Side-chain swaps in a nanobody against a bacterial CBS domain-containing protein

Target, a bacterial CBS domain-containing protein: MTDILEEVGNFMSSPVLRIDSEASVQDAAILMEQNHVGSLIVEQYGEDIGILTERDFTQKVLSKGKNPEEIKATEIMSFPVKSMDRYMPIEEANRYMQKNKIRHLGITDDDKIVGILSIKDLVAYYSKDFRVREDF

Starting nanobody, numbered sequentially along the chain: QVQLQESGGGLVQPGGSLRLSCAASGSISRIVIQGWYRQTPGNQRELVATILADGTQLYADSLKGRFTISRENAENTVYLQMNSLKPEDTAIYYCKYRIELGPRRYANYWGQGTQVTVSS

Modelled complex:
Amino acid sequence: MTDILEEVGNFMSSPVLRIDSEASVQDAAILMEQNHVGSLIVEQYGEDIGILTERDFTQKVLSKGKNPEEIKATEIMSFPVKSMDRYMPIEEANRYMQKNKIRHLGITDDDKIVGILSIKDLVAYYSKDFRVREDF
Amino acid sequence: QVQLQESGGGLVQPGGSLRLSCAASGSISRIVIQGWYRQTPGNQRELVATILADGTQLYADSLKGRFTISRENAENTVYLQMNSLKPEDTAIYYCKYRIELGPRRYANYWGQGTQVTVSS
């Protein structure tokens, strides 16, 4: 039986929001809150250099007693951006994220990040796929 | 145009050290980001280290504490100091410069690569 492979680009969150590398953690938190997103791409001179998430705020700033206005995004972001091409199967993305213990994966098109795939997106995919199969 | 030339590669025993250099020549506008990548046969290039415009040094997790990136702005040169070398560090090492050509216009340039071989 031939399985239908669903591509990561069909389930990623897009468009991505970016914040400058010189921005503070406070600025990043404000941008996330204002736009209702849990992650940002950190960029410098048009190059995507890292992923910053709400989890980074807890683990690297708040738990360490640091002042978010005095910490730059580059000090706490994940580097480099771990990524996968948008045409790759979503099951491969799931395996990759589990192996590398990452919760956010950059999704590329022509080596440019165009989306972010999160654990929430994987849960939605597997839950939807399971429900769709039962409704047929 | 901009040309990048790596040097300092070679054969070294495990535990040894090498210092890679990458010099830029040609019509060089403003260098904003410099980095080092490496590649083994059959695999994609992987990022090793990046130095940002403000001097911030970033390293891939697998290389923590063994490699140091630095630069000399007056000579348009970026360096990679590699210590405690292991056989798994054997690869072709490439430098990359990101150059600002104008407002929000950038170009990436790659060196030709230098071989690093750590023999067991």

The structures and binding effects described here are computed predictions, not laboratory measurements.

1. The first round makes Val32→Phe + Asp54→Asn in the starting nanobody, the initial baseline. Val32 (CDR1) rests against target Tyr45, while Asp54 (CDR2) pairs with target Lys72 but lies near the like-charged Glu22. The variant is predicted to bind much more weakly. Phe32 still meets Tyr45, and Asn54 trades the salt bridge for a hydrogen bond to Glu22. The ring may be too bulky, though neither swap is isolated.

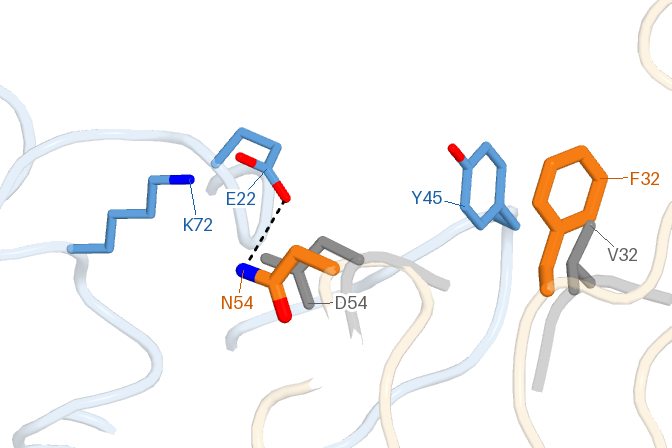
Val32→Phe + Asp54→Asn by target Glu22, Tyr45 and Lys72, with old side chains gray, new ones orange and target residues blue. Dashes in these pictures mark polar contacts in a single prediction; only those that persist from model to model count as bonds in the text.

2. In Arg30→Ser + Tyr106→Pro, the original Arg30 (CDR1) hydrogen-bonds to target Tyr45, and Tyr106 (CDR3) covers Tyr45 and Gly46. Predicted binding is weaker. Ser30 makes no lasting contact and Pro106 only grazes Tyr45. The binder's Glu100 now leans on that tyrosine, apparently without making up the loss.

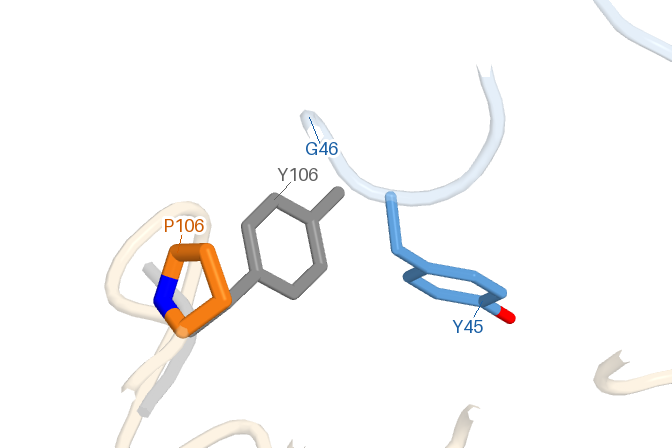
Tyr106→Pro beside target Tyr45 and Gly46.

3. Next comes Leu58→Ile + Arg98→Lys. Leu58 (CDR2) lies against target Met77 and Phe79; Arg98 (CDR3) forms a salt bridge with target Glu47 and a hydrogen bond to the Tyr45 backbone. Although both swaps are conservative, the pair is predicted to bind far more weakly. No reliable pose emerges to show which is responsible.

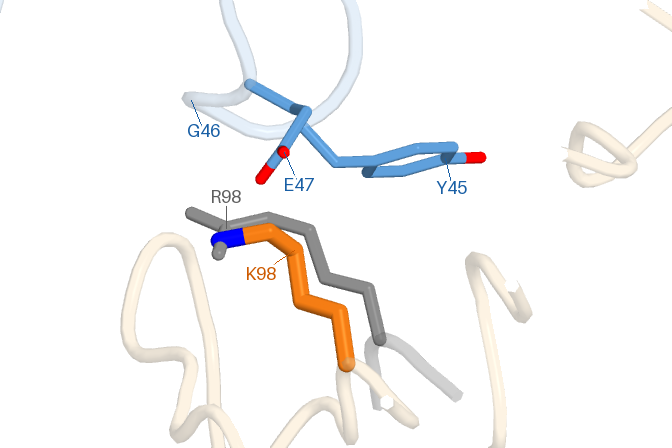
Arg98→Lys near target Tyr45, Gly46 and Glu47.

4. Leu52→Ala trims a CDR2 side chain that contacts target Gln44 and Ile49. This design is predicted to bind more tightly and becomes the baseline. Ala52 only brushes Gln44 and Tyr45. The binder's Thr50 loses target Phe79, and its Ala53 loses a hydrogen bond to Gln44 and close contact with Tyr45. In exchange, binder Ile33 reaches Tyr45 and framework Asp61 hydrogen-bonds to the Phe79 backbone. Removing bulk seems to let the nanobody settle differently.

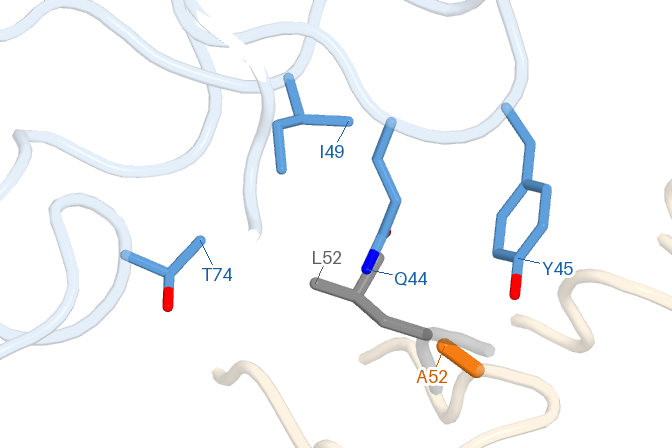
Leu52→Ala among target Gln44, Tyr45, Ile49 and Thr74.

5. Lys96→Gly removes a CDR3 side chain that forms a salt bridge with target Glu47. Much weaker binding is predicted, and the complex cannot be placed with confidence. The charge pair is probably an anchor, although glycine may also loosen the base of the loop.

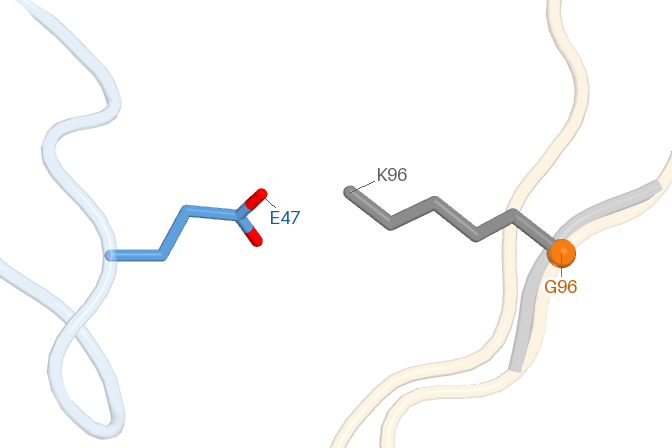
Lys96→Gly overlaid on the baseline's pose, with target Glu47.

6. Tyr59→Trp enlarges a CDR2 residue that only skims target Phe79. The variant is expected to bind far more weakly. Trp59 gets no better hold on Phe79. Binder Leu58 gains target Ile49 and Arg98 regains the Glu47 salt bridge it lacks in the baseline, but framework Leu47 leaves target Pro80 and Asp61 loses its bonds to Phe79. The larger ring may displace this edge of the interface.

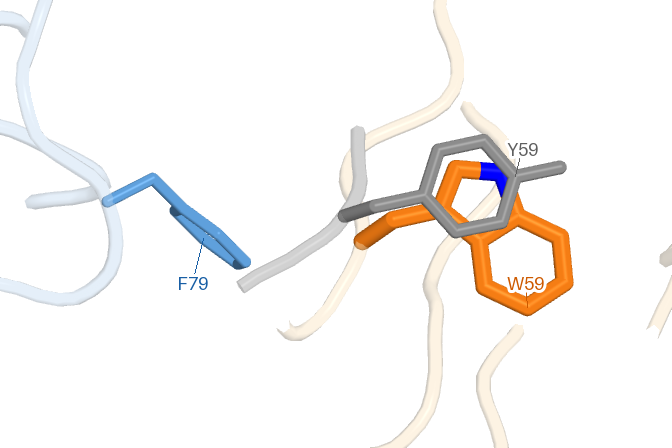
Tyr59→Trp next to target Phe79.

7. Arg98→Lys is now made alone. In the baseline, Arg98 bonds to the target's Tyr45 backbone and rests on Glu47. Predicted binding is essentially unchanged, and arginine stays. Lys98 substitutes a salt bridge with Glu47, while binder Asp61 picks up target Ser78. Either long, positive side chain seems to serve, which casts suspicion on Leu58→Ile in round 3, albeit on a different baseline.

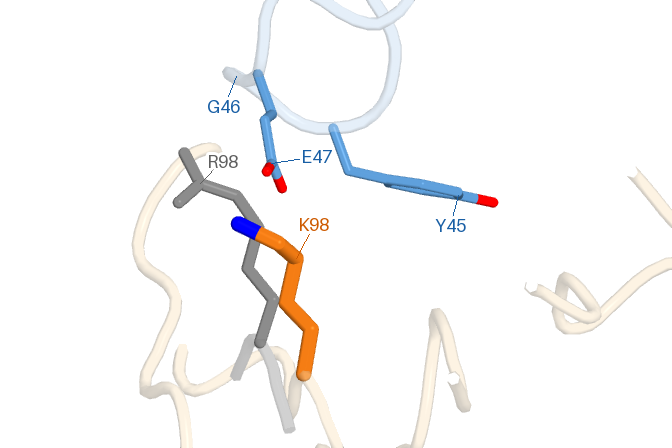
Arg98→Lys with target Tyr45, Gly46 and Glu47.

8. Ala53→Leu + Arg104→Gly alters a CDR2 residue at the fringe of target Tyr45 and a CDR3 residue with no stable target contact. The pair is predicted to bind about as tightly as the baseline and is not kept. Neither replacement adds a contact, suggesting that both positions are peripheral.

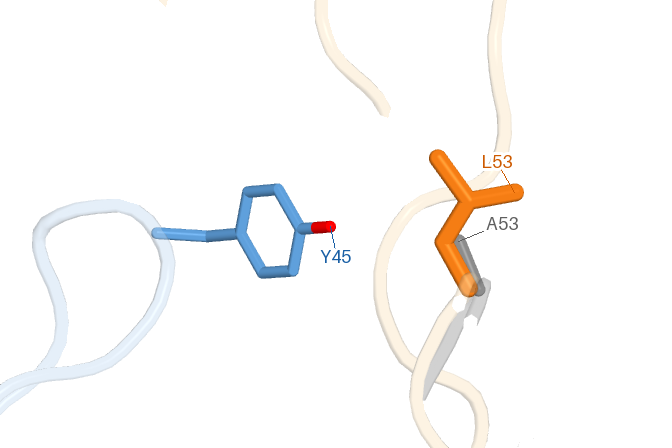
Ala53→Leu beside target Tyr45.

9. Leu58→Phe + Lys96→Ile replaces the leucine lying on target Met77 and Phe79 and the lysine paired with target Glu47. The prediction is for far weaker binding, with no dependable pose. Isoleucine cannot form the salt bridge, which might suffice given round 5, so the effect of Phe58 remains unknown.

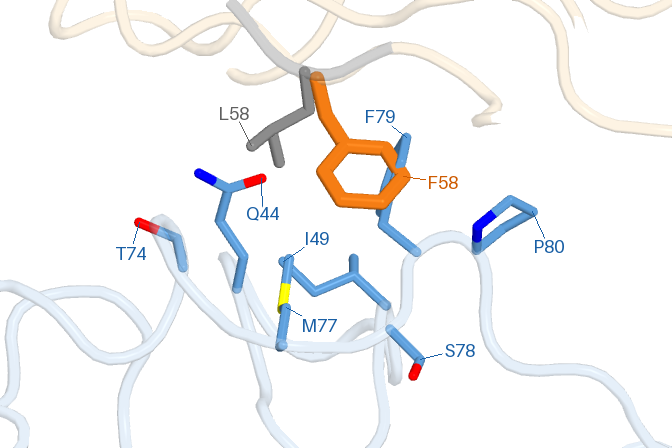
Leu58→Phe overlaid on the baseline's pose, with target Gln44, Ile49, Thr74 and Met77 to Pro80.

10. Ala52→Lys + Tyr106→Lys puts positive charges where the binder brushes target Gln44 and Tyr45 and where it covers Tyr45 and Gly46. This variant is predicted to bind much more weakly, and its placement is uncertain. Renewed bulk at 52, the lost ring at 106, or both could be the cause.

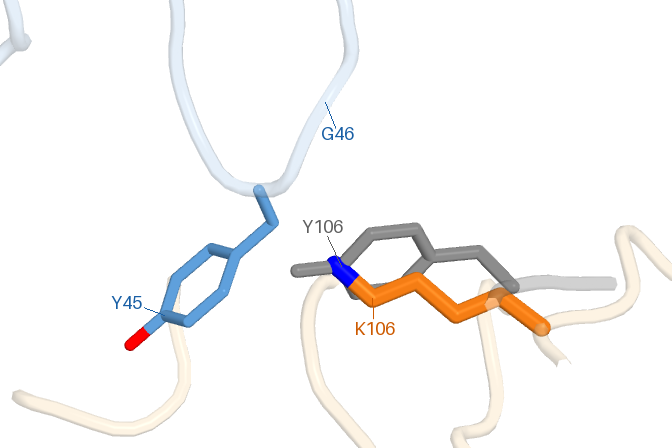
Tyr106→Lys overlaid on the baseline's pose, with target Tyr45 and Gly46.

11. Arg98→Thr shortens the residue that contacts the target's Tyr45 backbone and Glu47. Predicted binding weakens sharply, leaving no trustworthy pose. Unlike lysine, threonine presumably lacks the reach and charge to engage this acidic site.

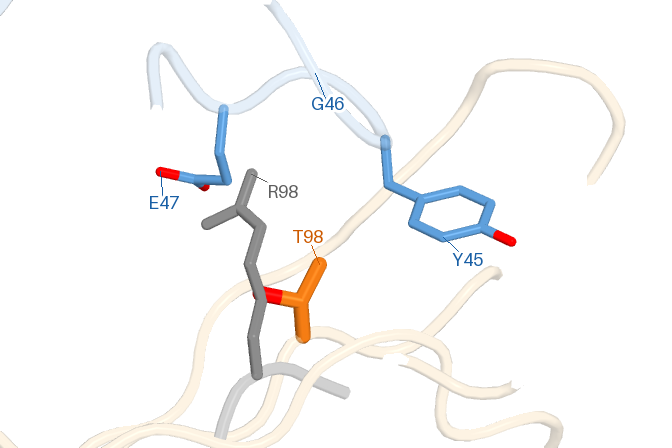
Arg98→Thr near target Tyr45, Gly46 and Glu47.

12. Val32→Ile + Asp54→Glu adds one carbon each to the valine on target Tyr45 and the aspartate near target Glu22. Little change in binding is predicted, so the baseline stands. Ile32 stays on Tyr45, Glu54 touches Glu22 and hydrogen-bonds to Tyr45, and binder Arg98 pairs with target Glu47. Continued repulsion between Glu54 and Glu22 may offset these gains.

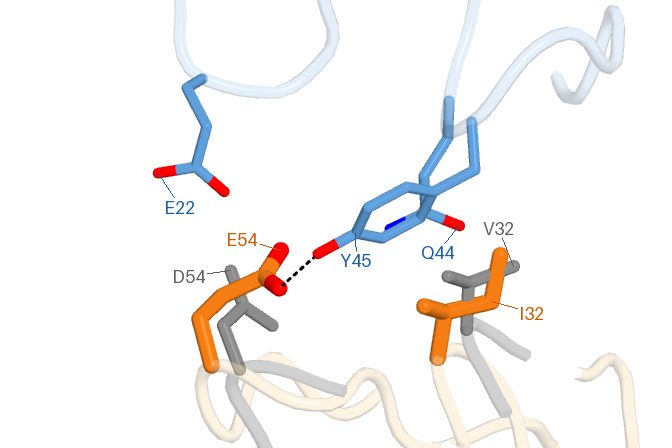
Val32→Ile + Asp54→Glu with target Glu22, Gln44 and Tyr45.

13. Arg30→Tyr + Tyr106→Val changes the arginine, by now only grazing target Tyr45, and the ring lying over Tyr45 and Gly46. The design is predicted to bind far more weakly and finds no convincing pose. Since Arg30 makes so little contact, losing the ring is the likelier cause.

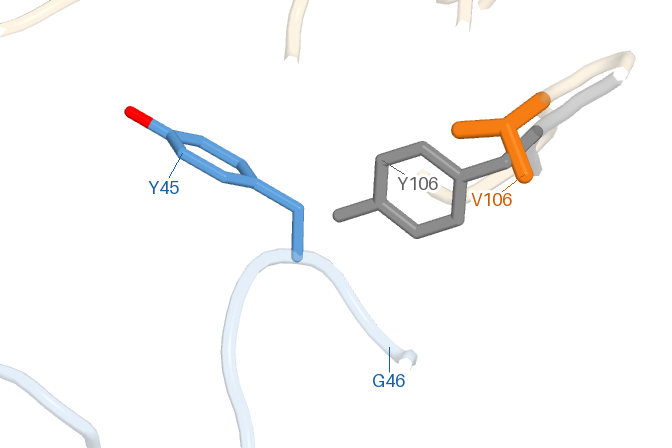
Tyr106→Val overlaid on the baseline's pose, with target Tyr45 and Gly46.

14. Arg30→Leu + Arg98→Asp removes two arginines, one at the edge of target Tyr45 and one contacting its backbone and Glu47. Binding is predicted to be much weaker, with the pose unresolved. Asp98 would plausibly repel Glu47, though a contribution from Leu30 cannot be excluded.

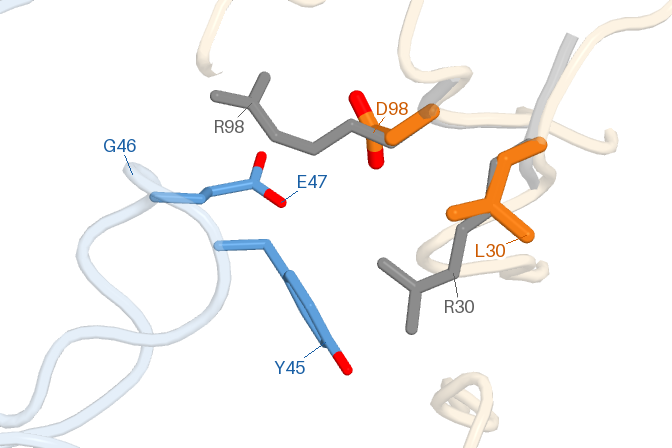
Arg30→Leu + Arg98→Asp overlaid on the baseline's pose, with target Tyr45, Gly46 and Glu47.

15. Ala53→Met lengthens a side chain in marginal contact with target Tyr45. The variant is predicted to bind neither more tightly nor more weakly, and alanine is retained. Like leucine, methionine only skims Tyr45, so extra hydrophobic bulk here seems to find little to cover.

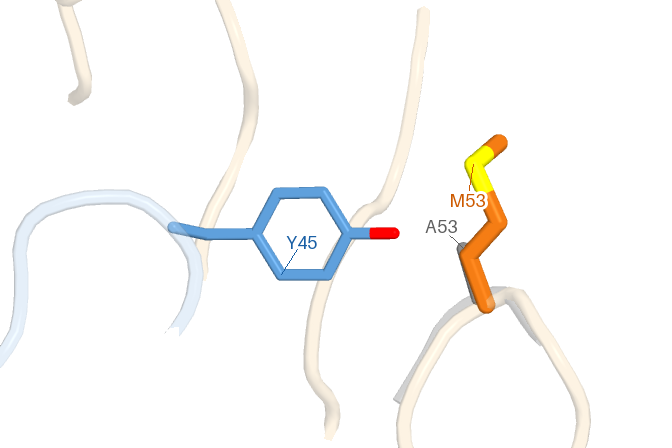
Ala53→Met beside target Tyr45.

16. Val32→Gln + Arg98→Tyr replaces the valine against target Tyr45 and the arginine spanning its backbone and Glu47. Far weaker binding is expected, and no credible pose results. Position 98 again loses its positive charge, and polar glutamine may suit the Tyr45 ring poorly; the two effects cannot be separated.

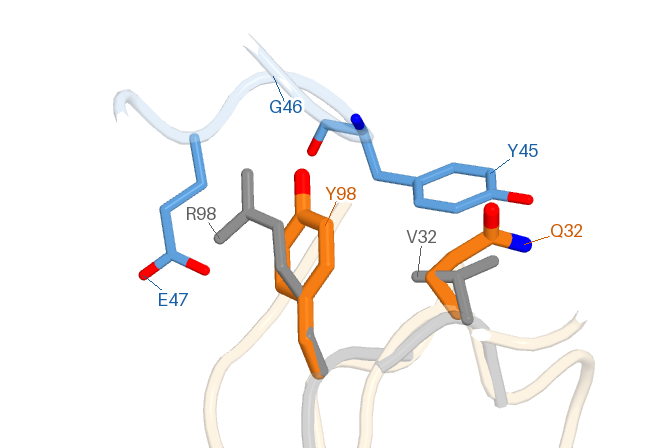
Val32→Gln + Arg98→Tyr overlaid on the baseline's pose, with target Tyr45, Gly46 and Glu47.

17. Gln34→Met + Asp54→Asn changes a CDR1 residue with no persistent target contact and the aspartate near target Glu22. The pair is predicted to bind more tightly and becomes the baseline. Asn54 hydrogen-bonds to Glu22, binder Asp61 gains target Ser78, and Met34 stays clear of the target. Relief of charge repulsion is a plausible reason, though Met34 could act indirectly. The result also points toward Phe32 as the liability in round 1, on an earlier baseline.

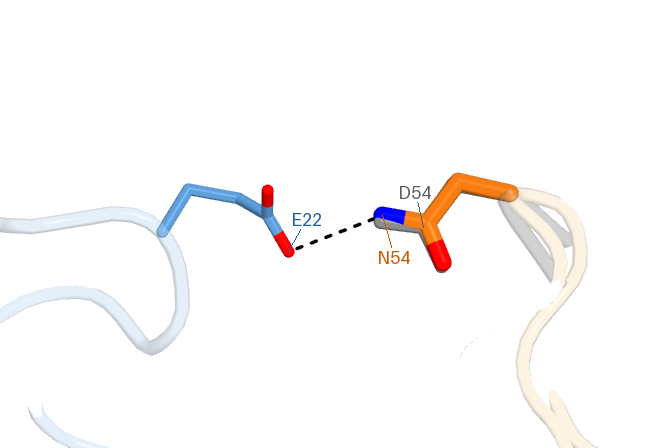
Asp54→Asn facing target Glu22.

The best design overall carries Gln34→Met + Leu52→Ala + Asp54→Asn. It is predicted to bind much more tightly than the starting nanobody, with a confidently modelled interface.

Final nanobody: QVQLQESGGGLVQPGGSLRLSCAASGSISRIVIMGWYRQTPGNQRELVATIAANGTQLYADSLKGRFTISRENAENTVYLQMNSLKPEDTAIYYCKYRIELGPRRYANYWGQGTQVTVSS

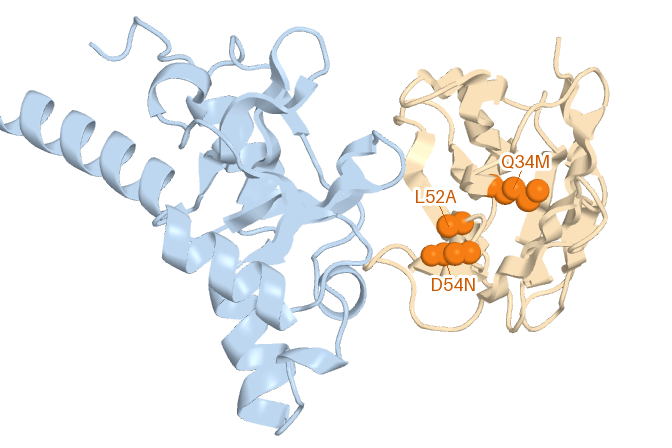
The whole final complex, with the target pale blue, the binder pale orange and side chains that differ from the start as orange spheres.

The predictions favor a binder that holds two patches of this target. At the Gln44 to Glu47 turn, they favor lysine at binder position 96 to pair with Glu47, and arginine or lysine at 98. Around target Tyr45, they favor valine or isoleucine at 32, Ile33 and the ring of Tyr106, although 32 and 106 are only changed alongside other positions. On the Met77 to Pro80 loop, the modelled interface uses binder Leu47 and Leu58 for hydrophobic contact and Asp61 for bonds to the Phe79 backbone.

A small residue is favored at binder position 52 and, less certainly, a neutral hydrogen-bond donor at 54, facing target Glu22. Positions 53 and 104 appear tolerant. The predictions argue against removing the positive charge at 96 or 98 or putting tryptophan at 59 and, more tentatively, against a large ring at 32 or replacing Leu58 or Tyr106.